User: The target is a VapC family toxin from a type II toxin-antitoxin system of Cyanophyceae.

Target sequence: MSNLRQDSSRDFAFSIVSFHEQIIGAHTFIIRSQNTQNLVKGYTLLQQIINSFSEAIILDFDDNVVDIFEQLKNQKISVSTMDLRIAAIALYQNLILLTCNNQDFSKVPNLKIEDWTT

Starting minibinder: SSKERAREFMSRMRNSFLRVLKEVLEEAEEEDDSDDDSDDDEEELELLIAILIWMLSAMLNAIYIAADQ

Predicted complex (target, then binder):
């Protein structure tokens, strides 16, 4: 069930998949750091991710979402697996996906997309 | 509108990450005429910058708003 309403101050969300991508980035930054200054920056990124996402509505990836993701995967759409998971969340909850990557996401059938620039 | 509120929230999140990016870029500028002109240091900083840019891009590509009913 969507927690979003148009008439509320919390009318946009991120997903657990987006959080996961940010964690991957911070982890990679940490393991690639070869000096103490960069190691500290990496853990700063990790803390910033926690702080930012704790203030946001975060949509879950549950059994209903995974069913849609598998249906999309079986259609062999030429987008990344992570993007298919992001799309599946929007489809399950009938939400609009705001993205700068209209080229990839437009390949997903029935997905409602808005570009940040419009 | 939902897009405007999403942009405002995203701007605050992006600014937190941009502080780290600025620090990495300042470190890259400090790699001028040192007594150790190592390609390994430049490669590390380039990789870290690329990771940060990727994280910022990924964040901007996955925001959800309510559809009109």
């Amino acid at each position: 069930m969507s927690n979003l309403r148009q008439d509320s101050s919390r009318d946009f969300a991120f997903s657990i998949v987006s959080f996961h991508e940010q964690i991957i980035g911070a982890h990679t930054f940490i393991i690639r750091s070869q000096n103490t200054q960069n190691l500290v920056k990496g853990y700063t990124l990790l803390q910033q991710i926690i702080n930012s996402f704790s203030e946001a509505i975060i949509l879950d990836f549950d059994d209903n979402v995974v069913d849609i993701f598998e249906q999309l995967k079986n259609q062999k759409i030429s987008v990344s697996t992570m993007d298919l998971r992001i799309a599946a969340i929007a489809l399950y909850q009938n939400l609009i996906l705001l993205t700068c990557n209209n080229q990839d996401f437009s390949k997903v059938p029935n997905l409602k997309i808005e570009d940040w620039t419009t | 509108s939902s897009k405007e509120r999403a942009r405002e929230f995203m701007s605050r999140m992006r600014n937190s990450f941009l502080r780290v990016l600025k620090e990495v870029l300042e470190e890259a500028e400090e790699e001028d005429d040192s007594d150790d002109d190592s390609d390994d240091d430049e490669e590390e900083l380039e990789l870290l910058i690329a990771i940060l840019i990727w994280m910022l891009s990924a964040m901007l590509n996955a925001i959800y708003i309510a559809a009109d009913q």

All structures and binding outcomes here are computational predictions, not measurements.

What happens with the binder replacements E27->Q and I63->V?

Advisor: This mutant is more likely to bind, by the model, and becomes the working design. In the first helix, Q27 hydrogen-bonds to target K41, giving up the glutamate's salt bridge there and its bonds to target N35 and N38. In the binder's strand, V63 keeps the backbone pairing with target L98 and the contacts with F14, L98 and W116, and adds F12. Valine suits strands and may fit this hydrophobic patch better, but either replacement could be responsible.

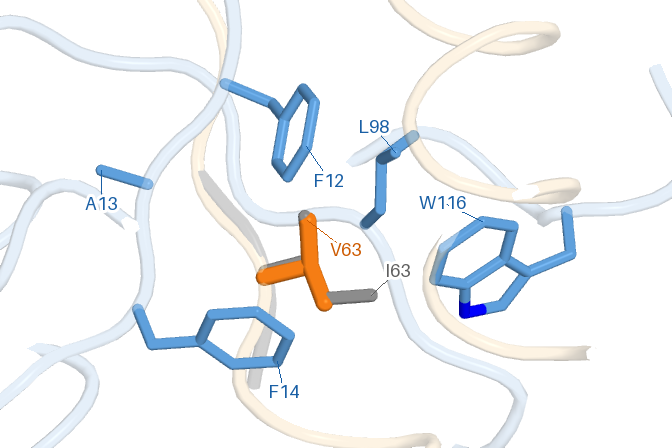
I63->V near target F12, F14, L98 and W116, with the old side chain gray, the new one orange and target residues blue. The close-ups each come from a single predicted structure, whose polar contacts are dashed; a bond that most other predictions lack is treated as absent in the text.

User: What about D40->S and L47->K, in the second helix?

Advisor: The predicted chance of binding is about the same, so neither is kept. D40 only grazes target Q34, and serine has no lasting contact. K47 lies against target R32 as the leucine does, perhaps because its long hydrocarbon stem preserves the packing despite the neighboring positive charges.

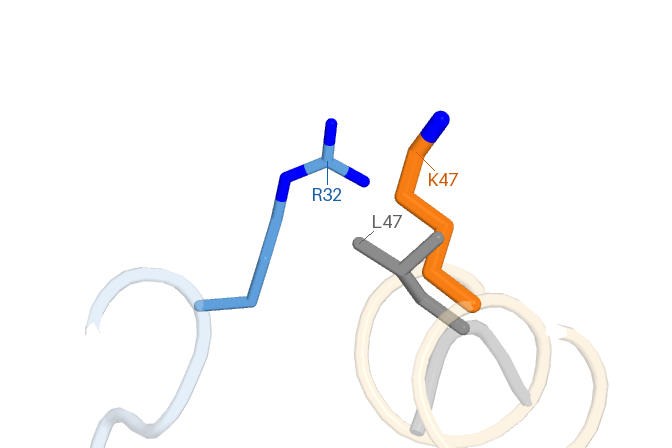
L47->K beside target R32.

User: How does the mutant with S2->H and I51->H fare?

Advisor: The model makes it far less likely to bind, and it is dropped. At the binder's N-terminus, H2 still hydrogen-bonds to target D11. In the second helix, I51 rests against target G25, T28 and F29; histidine bonds to the G25 backbone but loses F29. Binder F17 also loses target I49. A polar ring in this hydrophobic helix contact is the likelier cause, though the replacements are not separated.

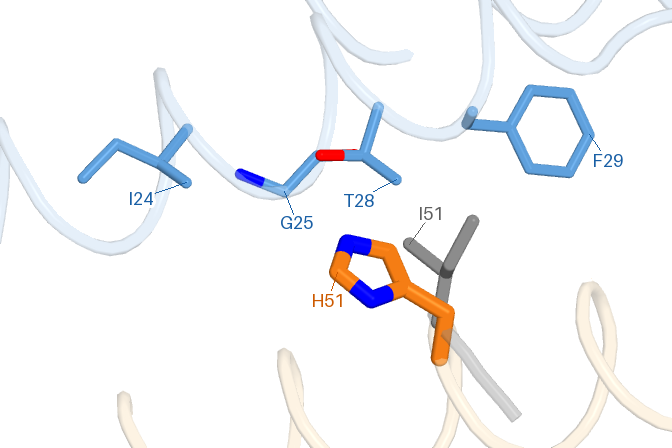
I51->H near target G25, T28 and F29.

User: And A66->P on its own?

Advisor: Binding becomes more likely in the model, and P66 joins the working design. In the loop after the binder's strand, alanine touches target L4, while proline reaches D11 as well. Binder L60 also gains contact with target W116. Proline restricts the backbone, so it may help hold the end of the strand in place.

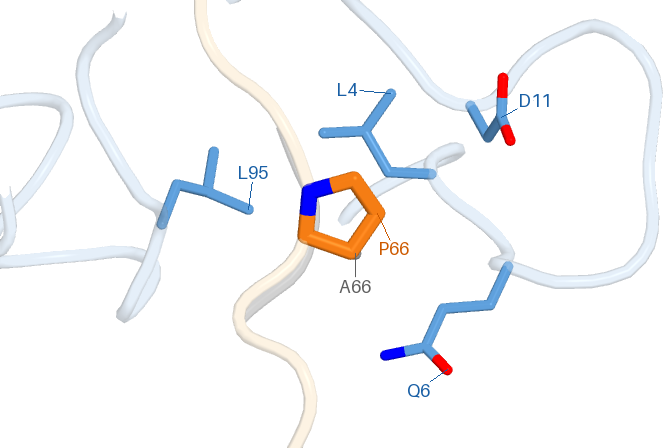
A66->P near target L4, Q6, D11 and L95.

User: What do L48->D and A58->L do?

Advisor: They leave the mutant less likely to bind, by the model, and are discarded. Both are in the second helix. L48 contacts target F29 and N38; aspartate keeps F29, loses N38 and forms a salt bridge with R32. Binder E44 also moves from target S33 and Q34 to R32. L58 reaches target E21, which alanine only brushes. A charge beside the F29 ring may cost more than the salt bridges return, although L58 could contribute.

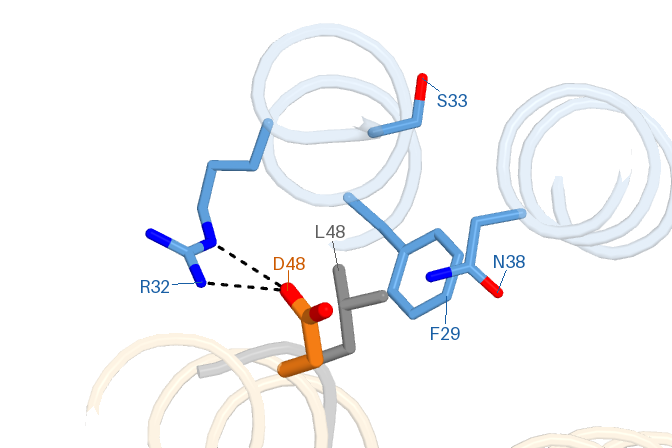
L48->D among target F29, R32, S33 and N38.

User: How about L47->R with Y64->F?

Advisor: By the model, this pair is less likely to bind, so the working design stands. R47 loses the leucine's packing against target R32 and puts a like charge nearby. In the strand, F64 fills the tyrosine's pocket, lined by target residues including L59, I86, I89, A90, L95 and L97, but has no hydroxyl to bond with the I86 backbone. Either loss could matter.

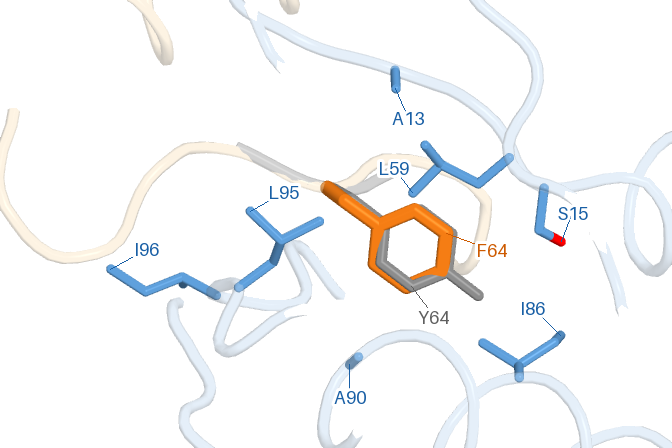
Y64->F near target S15, L59, I86, A90 and L95.

User: What comes of W54->T and V63->M?

Advisor: The mutant is predicted to be less likely to bind and is set aside. In the second helix, threonine loses the tryptophan's contacts with target E21 and G25. M63 leaves target F14, L98 and W116 for the pocket that normally holds binder Y64, and pairs with the target A13 backbone, while binder A62 takes over the pairing with L98. This suggests the strand slips by one residue, though the missing tryptophan may also hurt.

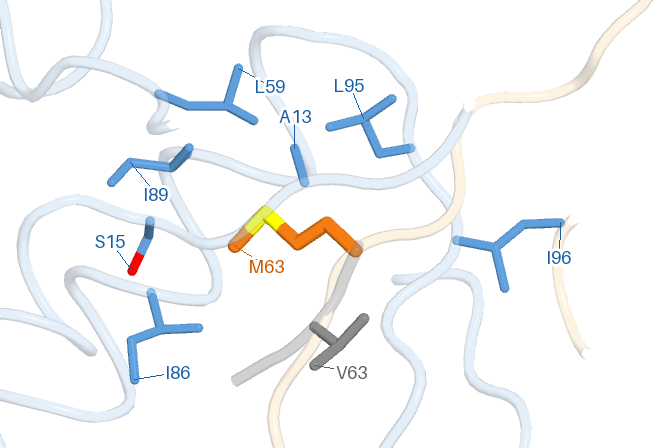
V63->M near target A13, I86, I89 and L95.

User: And R5->K together with A62->G?

Advisor: Together they make binding more likely, by the model, and both enter the working design. In the first helix, K5 preserves the arginine's salt bridge with target D11 and its contact with F12. Just before the strand, A62 only skims the target, whereas G62 forms a backbone hydrogen bond with target S15. Glycine's flexibility may let the pairing extend, but its effect is not isolated.

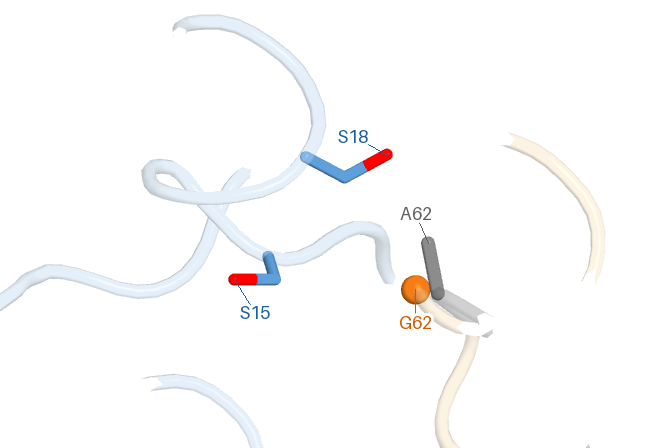
A62->G near target S15 and S18.

User: What is the result for A6->G and S16->N, in the first helix?

Advisor: This mutant is much less likely to bind in the model, and neither replacement stays. The A6 methyl group nestles against target F12 and W116; glycine loses W116 and scarcely reaches F12. N16 loses the packing and backbone hydrogen bond that S16 makes with target Q48. Glycine also tends to destabilize helices, so the pair may weaken both the helix and its grip.

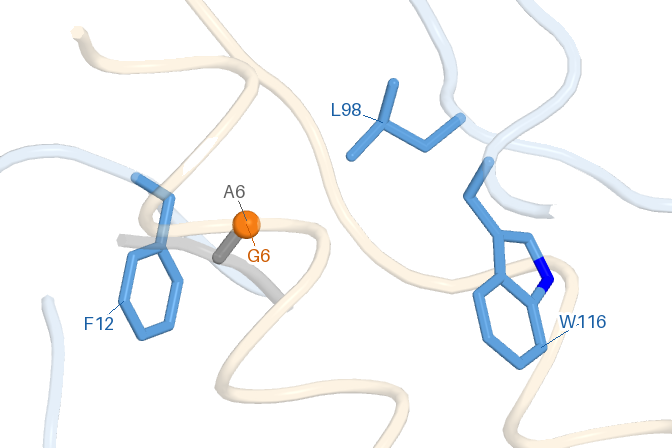
A6->G near target F12, L98 and W116.

User: What does Y64->L do alone?

Advisor: It makes the design less likely to bind, by the model, so tyrosine stays. Leucine keeps the backbone pairing with target A13 and still touches A90, L95 and L97. It no longer reaches F14, S15, L59, I86 or I89, and the hydrogen bonds to S15 and the I86 backbone disappear. The pocket appears to need more than a medium-sized hydrophobic side chain.

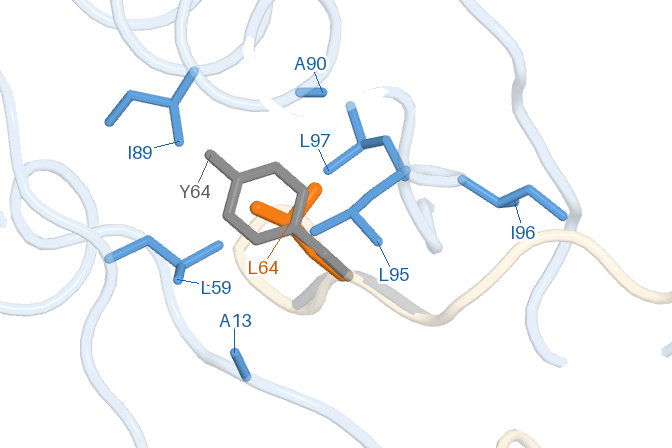
Y64->L near target L59, I89, A90, L95 and L97.

User: And E29->K?

Advisor: The model finds binding about as likely as before, and E29 is retained. Neither side chain at this position in the first helix keeps contact with the target, which probably explains why reversing the charge matters so little.

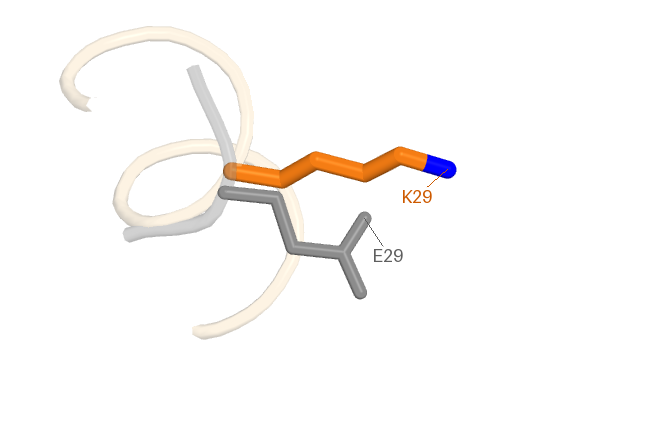
E29->K, with no target residue near enough to be drawn.

User: What if Y64->L comes with A67->I?

Advisor: That mutant is less likely to bind than the working design, by the model, and is not kept. L64 again gives up much of the pocket and the tyrosine's side-chain hydrogen bonds. In the tail, I67 adds target N94 and K112 to the alanine's contact with I96. These gains at the edge apparently cannot make up for the underfilled pocket.

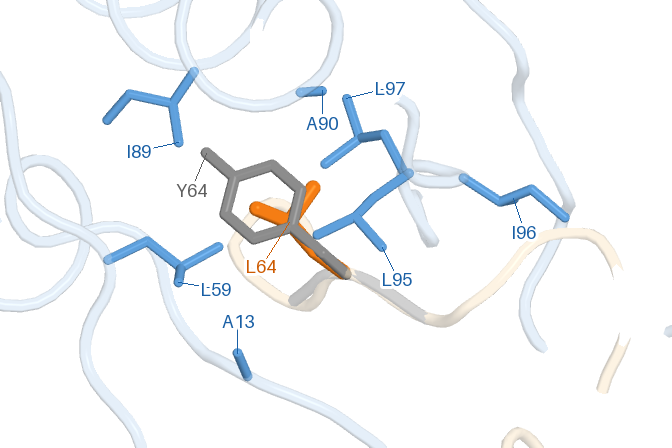
Y64->L, here in the double mutant, near target L59, I89, A90 and L97.

User: How do F9->Y and I65->L turn out?

Advisor: The predicted likelihood of binding hardly moves, so the working design is unchanged. In the first helix, Y9 keeps target F12, F14, S52 and A56, loses E55 and hydrogen-bonds to the S52 backbone. In the strand, L65 retains the backbone pairing with target I96 and contact with L98, but its side chain leaves F12 and I96. The changes may be individually minor or may cancel.

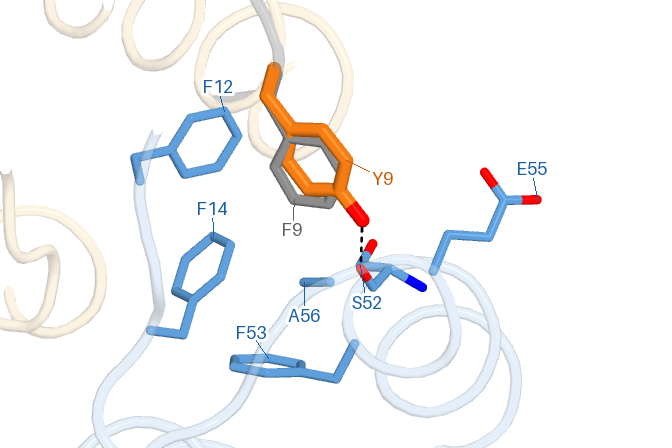
F9->Y near target F12, F14, S52, E55 and A56.

User: What about S16->Q and V20->I?

Advisor: Binding is about equally likely in the model, and neither is adopted. Q16 still touches target Q48, without the backbone hydrogen bond. One helical turn along, I20 adds target T44 to the valine's contacts with K41 and L45. This stretch seems to have room for somewhat larger side chains, with no clear benefit.

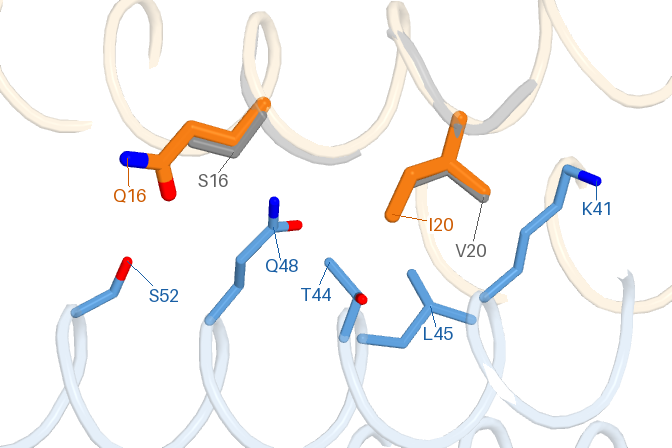
V20->I and S16->Q near target K41, T44, L45 and Q48.

User: And L18->E with A58->R?

Advisor: By the model, the mutant is no more or less likely to bind to any clear degree, so both are left out. Binder position 18 has no steady target contact either way. R58 forms salt bridges with target E21 and D83, while binder N61 loses its bond to the target C100 backbone. The contacts do not explain why the new bridges bring no gain.

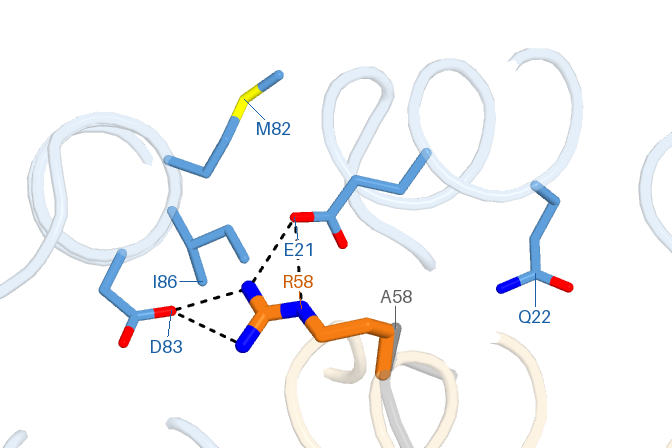
A58->R near target E21, Q22 and D83.

User: What happens with S16->R and Y64->W?

Advisor: The model rates this mutant far less likely to bind, and it is dropped. R16 touches target Q48 and hydrogen-bonds to S52, but loses the backbone bond to Q48. W64 contacts the same pocket residues as tyrosine, without the bonds to target S15 and the I86 backbone, and binder G62 loses its pairing with S15. The bulkier ring may disturb the strand, though R16 could share the blame.

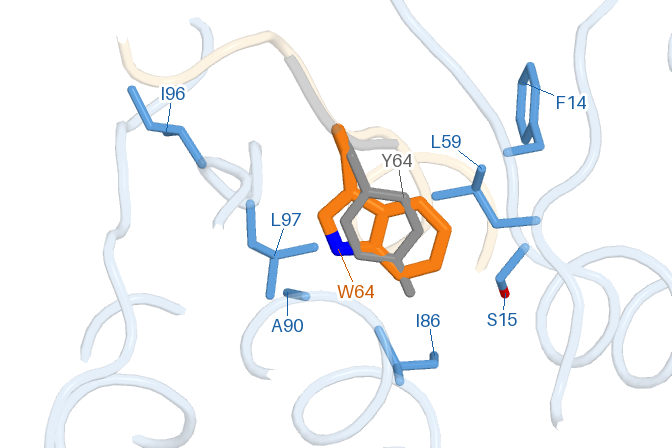
Y64->W near target F14, S15, L59, I86 and L97.

User: Which design is best overall?

Advisor: The one carrying R5->K, E27->Q, A62->G, I63->V and A66->P. By the model, it is far more likely to bind than the starting design, and its interface is predicted with confidence.

Final sequence: SSKEKAREFMSRMRNSFLRVLKEVLEQAEEEDDSDDDSDDDEEELELLIAILIWMLSAMLNGVYIPADQ

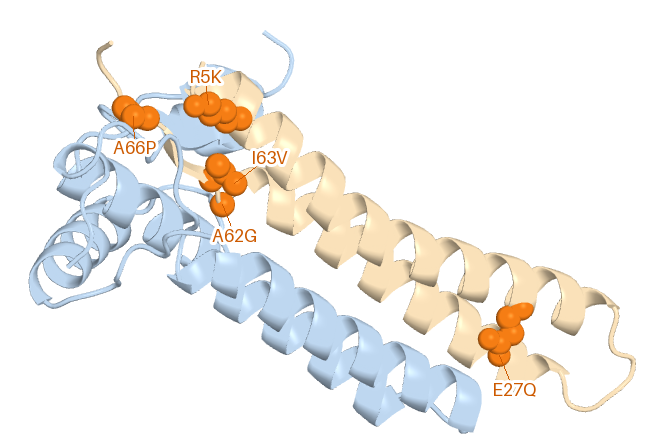
The final complex, with the target pale blue, the binder pale orange and side chains that differ from the start as orange spheres.

User: What does this target want from a binder?

Advisor: The predictions favor a short strand whose backbone pairs with target A13, I96 and L98. Binder Y64 anchors it, filling a hydrophobic pocket and hydrogen-bonding to target S15 and I86; every mutant with another residue there fares worse. The best design surrounds it with flexible G62, compact V63, hydrophobic I65 and rigid P66, though only the proline's benefit is isolated.

In the helices, the predictions favor hydrophobic faces: binder A6, F9, M10 and M13 over target F12, F14, F53 and W116, and binder L48, I51 and L52 around target F29, with W54 against E21. Polar contacts sit at the edges, such as binder K5 with target D11 and binder Q27 with target K41.

Judging mostly from paired replacements, the things to avoid are polar or charged side chains at binder positions 48 and 51, glycine at 6, a small residue at 54 and methionine at 63. Extra salt bridges or edge contacts do not reliably make predicted binding more likely.